# Fitting a minibinder to an anti-sigma factor antagonist

A histidine, able both to pack and to hydrogen bond, sits on the mostly helical binding site of our target, an anti-sigma factor antagonist from Actinomycetes.

Target sequence: MTQPVLTVDQQIHRDGPVVLRVVGELDHHTAPRLTEALDGVPSSATRGLVIDLSGLTYCDSTGITVLVTTYHRAGAVGCPLVLSGLGDDLTRVFHTIGLDQVFTLRPTTDAAVAALRA

Starting 85-residue binder: MSYLRRVVRRALRNRRVRRLMRRALSTRRLRREFERMIREAPGDDIEDLIAYMSRYVDRLIREDPEAQGFEDLKLAILVELLKEQ

Computed backbone of the complex, before any changes:
């Protein structure tokens, strides 16, 4: 069985927030890669966290559940969270089930960083 | 009443959740499975509840593909859980 691939790249945006760029497929098999990347975000990164999903090629309900868990954990430590780059299909799913009432969504990482400055 | 049952009752005030529930709970057996999931839910820790519901739903769908609608219903319940914080 070919192993699904997910890569998560961490950068500190020039305006301060940490940006995690997620590329590939987010599901039960790959979710630990995202969780590990989130564990690596320093607690001193209080300017916020952007998860850039523009490179995401697949995301099922398991992947969405991981994003929900991430939101909860970020809230517990007072770290603001914005999701950027959701594709049209995932955006429609978010609206259908009400996740747009939970997550702050922005079309680009730069817009997400601007939202964190507010 | 268990914490999750209270959350589900609040979630049912939302038309989107009622629609998802109607689609997911199309048979008497599926309605019984949903009630059991809610009744047996552990405590009020959100991460524990997420893990519990995810395991329950994954097992149920493996045993019965007609339960596929539980995935979206689970996510809608999670939305309401997060609002309770």
């Amino acid at each position: 069985m070919t192993q699904p691939v997910l890569t998560v790249d961490q950068q500190i945006h020039r305006d301060g927030p940490v940006v995690l760029r997620v590329v590939g497929e987010l599901d039960h098999h790959t979710a630990p890669r995202l969780t590990e990347a989130l564990d690596g975000v320093p607690s001193s990164a209080t300017r916020g966290l952007v998860i850039d999903l523009s490179g995401l090629t697949y995301c099922d309900s398991t992947g969405i559940t991981v994003l929900v868990t991430t939101y909860h954990r970020a809230g517990a430590v007072g770290c603001p969270l914005v999701l950027s780059g959701l594709g049209d299909d995932l955006t429609r799913v978010f609206h259908t089930i009400g996740l747009d009432q939970v997550f702050t969504l922005r079309p680009t990482t730069d817009a997400a960083v601007a939202a964190l400055r507010a | 009443m268990s914490y999750l049952r209270r959350v589900v009752r609040r979630a049912l005030r939302n038309r989107r959740v009622r629609r998802l529930m109607r689609r997911a709970l199309s048979t008497r057996r599926l309605r019984r499975e949903f009630e059991r999931m809610i009744r047996e839910a552990p405590g009020d820790d959100i991460e524990d509840l997420i893990a519990y519901m995810s395991r329950y739903v994954d097992r149920l769908i493996r045993e019965d593909p007609e339960a596929q609608g539980f995935e979206d219903l689970k996510l809608a319940i999670l939305v309401e859980l997060l609002k309770e914080q």

Binder helix 5 supplies most of the interface, joined by helices 2 and 4. Each mutant alters the working design, the best binder so far. All structures and binding effects here are computed predictions, not laboratory measurements.

## Around target T65, V68 and H72

What do I46V, I50M and K83R do? Binder I46 rests on target H72, I50 grazes target T65, V68 and T69, and K83 hydrogen bonds to target Q101. Predicted affinity decreases. M50 packs more fully, but losing the Q101 bond and binder L78's contact with target V68 may outweigh that.

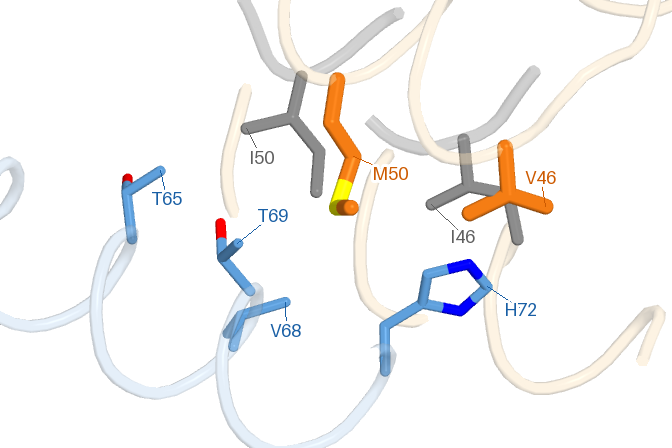
I50M and I46V near target T65, V68, T69 and H72, with old side chains gray, new ones orange and target residues blue. The close-ups each come from a single predicted structure, whose polar contacts are dashed; a bond that most other predictions lack is treated as absent in the text.

What if I46V comes with E71H and L78Y, where E71 bonds to target S61 and L78 touches target V68? Predicted affinity increases, and all three carry forward. V46 and H71 preserve their predecessors' contacts, while Y78 adds target T65, perhaps because its ring covers more surface.

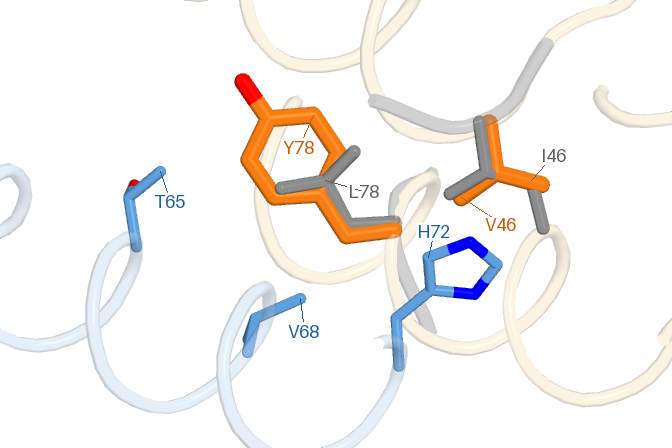
L78Y and I46V beside target T65, V68 and H72.

How about V46D, E47N and L82I? All three original residues touch target H72. E47 also forms a salt bridge with target R73, and L82 nestles against target V68, Y71 and V102. The predicted loss is large, with no reliable binding pose. Lost charge pairing or disturbed packing could be responsible.

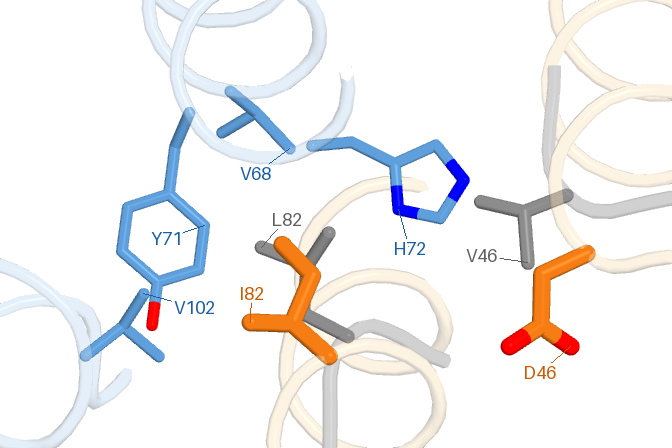
L82I and V46D with target V68, Y71, H72 and V102.

What follows from N14K, L20I and Y78M? Y78 covers target T65 and V68, while N14 and L20 only brush target Q101 and T96. The mutant is predicted to bind worse. M78 keeps both partners, but may fit less well than a ring, and binder R16 loses its bond to the target H95 backbone.

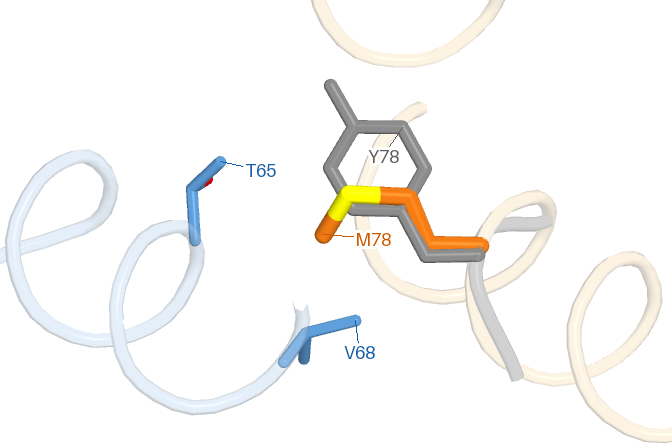
Y78M against target T65 and V68.

And L20V with Y78L, at two of those positions? This is computed to be unfavorable. L78 reaches only target V68, and binder Q85 leaves target H72, consistent with tyrosine seating the helix better.

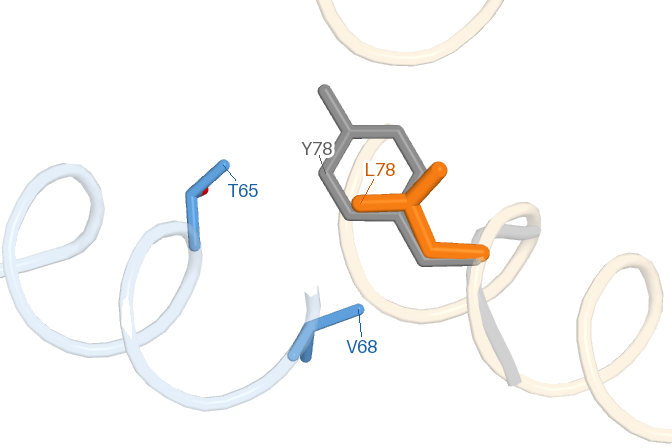
Y78L beside target T65 and V68.

## From target S61 to the G98 loop

What happens with T27S, H71A and K74F? T27 has no steady partner, H71 bonds to target S61, and K74 skims target S61 and T65. Predicted affinity decreases sharply. F74 settles on target T65, but alanine cannot make the side-chain bond to S61, one plausible cost alongside packing lost elsewhere.

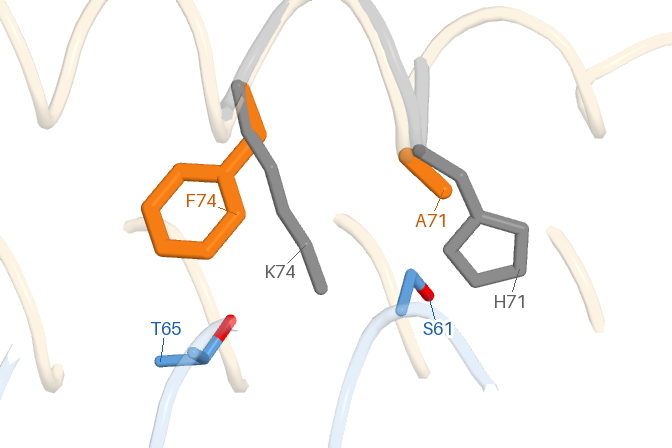
K74F and H71A near target S61 and T65.

How do N14L, R16Q and V79R fare? N14 brushes target Q101, R16 bonds to target H95, and V79 lies against target L99 and V102. They bring a large predicted loss and no convincing complex. Arginine may crowd that nonpolar patch, though removing R16 could also matter.

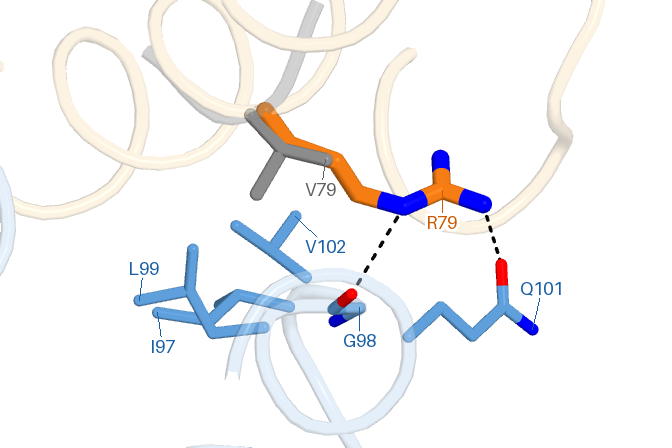
V79R among target I97, G98, L99 and V102.

Do the conservative swaps E47D and L75I matter? E47 pairs with target R73, and L75 contacts target I64 and I97. The mutant is predicted to bind far worse. I75 keeps its partners and adds target L99, while D47 loses the salt bridge, suggesting that aspartate is too short.

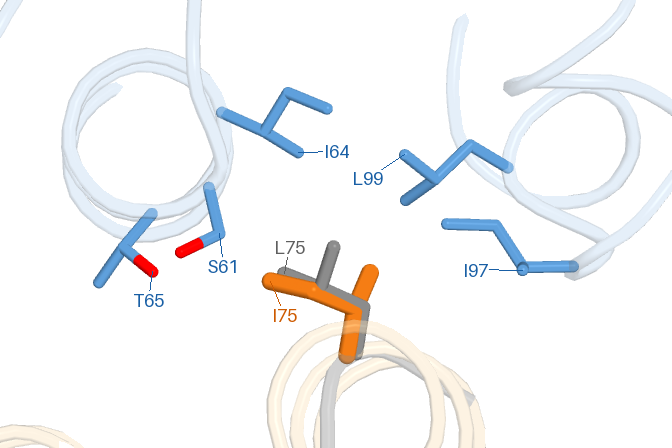
L75I near target I64, I97 and L99.

What about L30H, which replaces a residue with no steady contact, and V79S, beside target L99 and V102? The result is a predicted gain, and both join the working design. S79 still touches target L99 and now bonds to the target G98 backbone. A small hydroxyl-bearing side chain plausibly suits this loop.

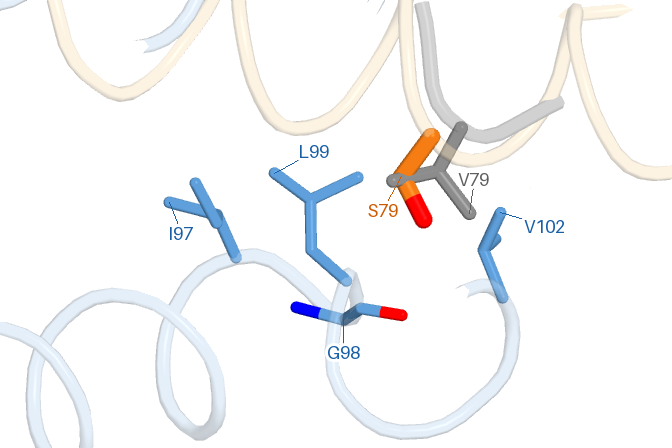
V79S with target I97, G98, L99 and V102.

What do R16Q and L82F do to the bond with target H95 and the packing around target Y71 and V102? They are expected to hurt badly, and the pose becomes uncertain. Phenylalanine may be too bulky, or glutamine a poor substitute for arginine.

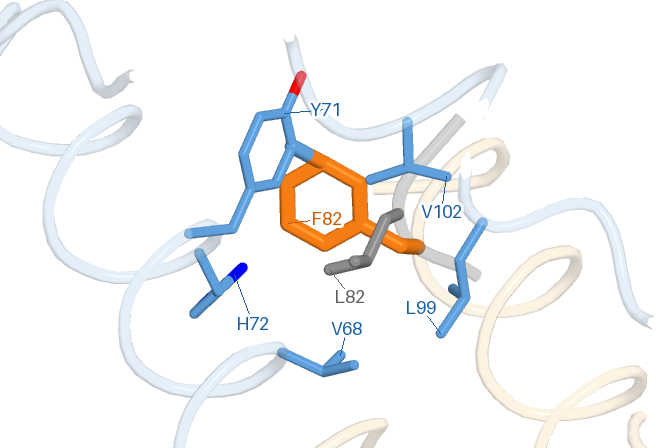
L82F among target V68, Y71, H72 and V102.

How do Y78Q, S79A and K83R compare? Y78 covers target T65 and V68, while S79 and K83 bond to target G98 and Q101, respectively. Predicted affinity decreases greatly. Q78 bonds to target T65 and R83 takes over G98, apparently too little to replace the ring's packing and the original bonds.

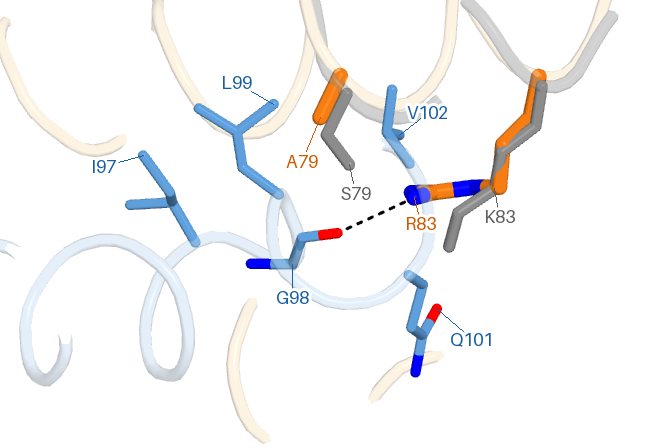
S79A and K83R near target G98, L99, Q101 and V102.

## Target I97 and the polar rim

What comes of L20V, R62A and D72L? L20 grazes target T96 and I97, R62 has no steady partner, and D72 presses on target I97. The set is computed to be favorable and is kept. L72 meets the same isoleucine, probably a better match than a charged carboxylate, and binder R16 gains a salt bridge with target D100.

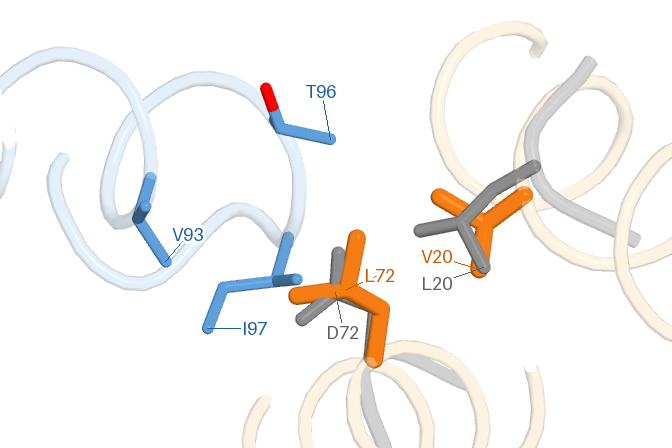
D72L and L20V beside target V93, T96 and I97.

What about R28E, S54D and E80M, where only S54 even brushes the target, at T65? Predicted affinity is essentially unchanged, so the working design stays. D54 bonds to target T65, possibly offset by binder S79 losing its bond to target G98.

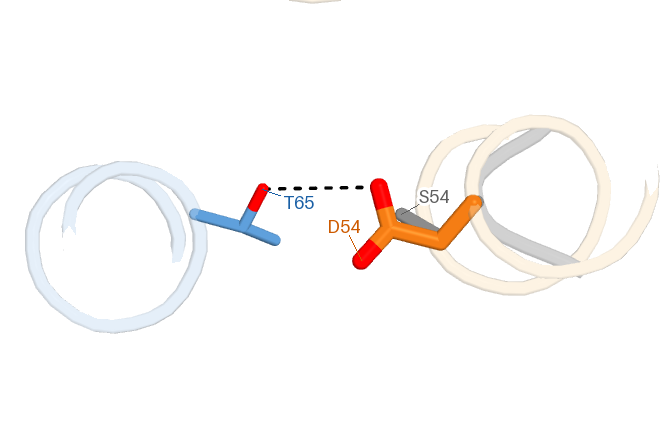
S54D next to target T65.

## The helix 5 face and its flanks

What if L75M, Y78S and L82N replace the residues lying on target I64, V68 and Y71, among others? A large predicted loss follows, without a dependable pose. The small polar residues probably strip away too much hydrophobic surface.

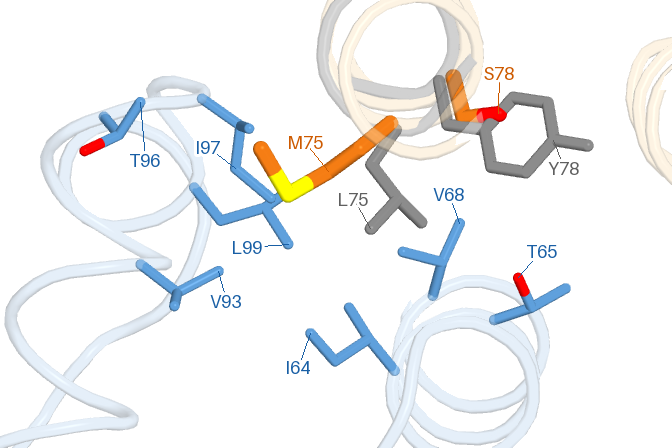
L75M and Y78S, laid onto the earlier design's pose, near target I64, T65, V68 and I97.

How do R16T, V20S and E47Q play out? R16 and E47 pair with target D100 and R73, and V20 skims target T96. The mutant is predicted to bind much worse. T16 touches target T96 and Q47 target H72, but both salt bridges disappear, a likely cause.

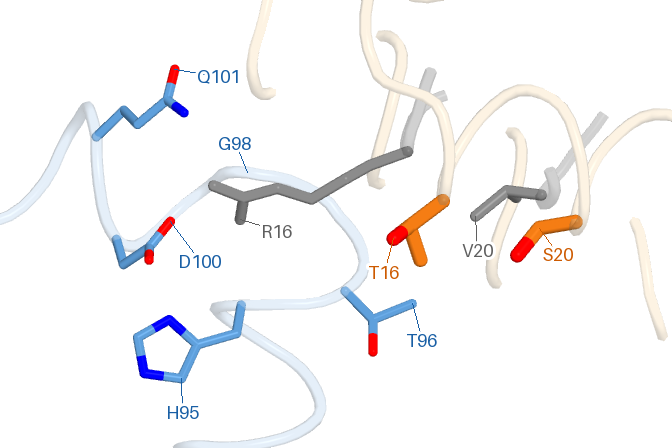
R16T and V20S with target H95, T96 and D100.

And H71R, S79D and L82Y? H71 and S79 bond to target S61 and G98, while L82 sits between target V68 and V102. This is computed to be strongly unfavorable, leaving the binder's placement unclear. All three side chains grow, so crowding is possible, though no contacts confirm it.

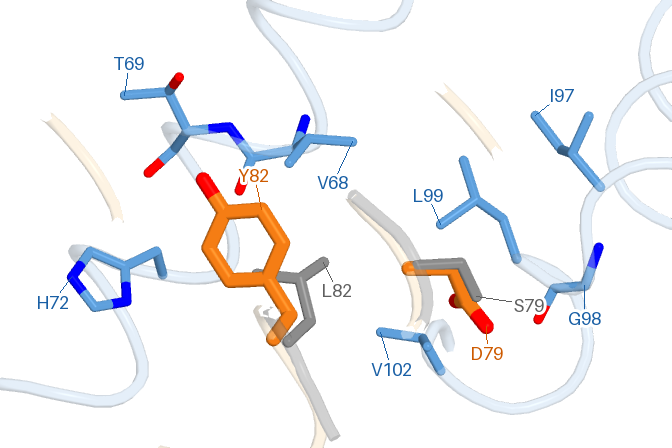
L82Y and S79D, laid onto the earlier design's pose, near target V68, H72, G98 and V102.

What happens when R16T and Y78Q change the partners of target H95 and D100, and of target T65 and V68? The pair is expected to hurt. T16 rests on target T96 and Q78 bonds to target T65, seemingly a poor exchange for arginine's polar contacts and tyrosine's packing.

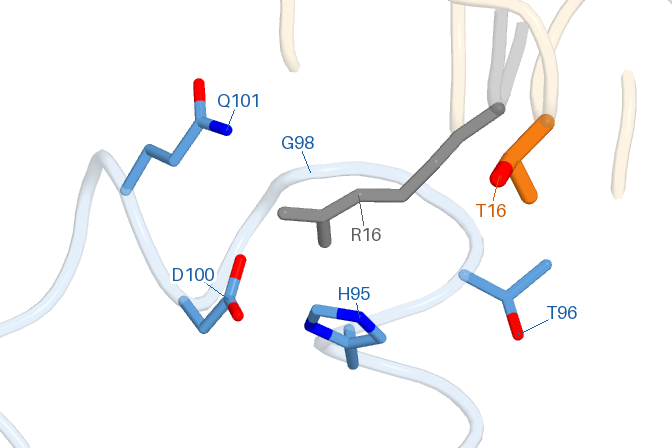
R16T near target H95, T96 and D100.

## The whole interface

The best design carries L20V, L30H, I46V, R62A, E71H, D72L, L78Y and V79S. It is predicted to bind far better than the start, with a confidently modelled interface.

Its sequence: MSYLRRVVRRALRNRRVRRVMRRALSTRRHRREFERMIREAPGDDVEDLIAYMSRYVDRLIAEDPEAQGFHLLKLAIYSELLKEQ

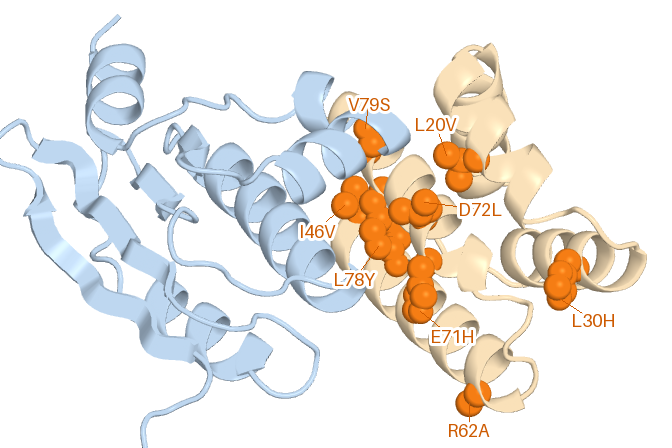
The final complex, with the target pale blue, the binder pale orange and side chains that differ from the start as orange spheres.

Because mutations come in groups, each position's preference is an inference. The predictions favor a hydrophobic face on binder helix 5: leucines at 72 and 75 against target I97, tyrosine at 78 across target T65 and V68, and leucine at 82 among target V68, Y71, H72 and V102.

Around that face, they favor hydrogen bonds from binder H71 to target S61, binder S79 to the target G98 backbone, and binder K83 to target Q101. Long charged side chains hold the flanks, with binder R16 reaching target H95 and D100, and binder E47 reaching target R73.

The predictions argue against shortening or neutralizing those flanking residues, removing the ring at binder position 78, placing a charge at 79, or replacing the leucine at 82.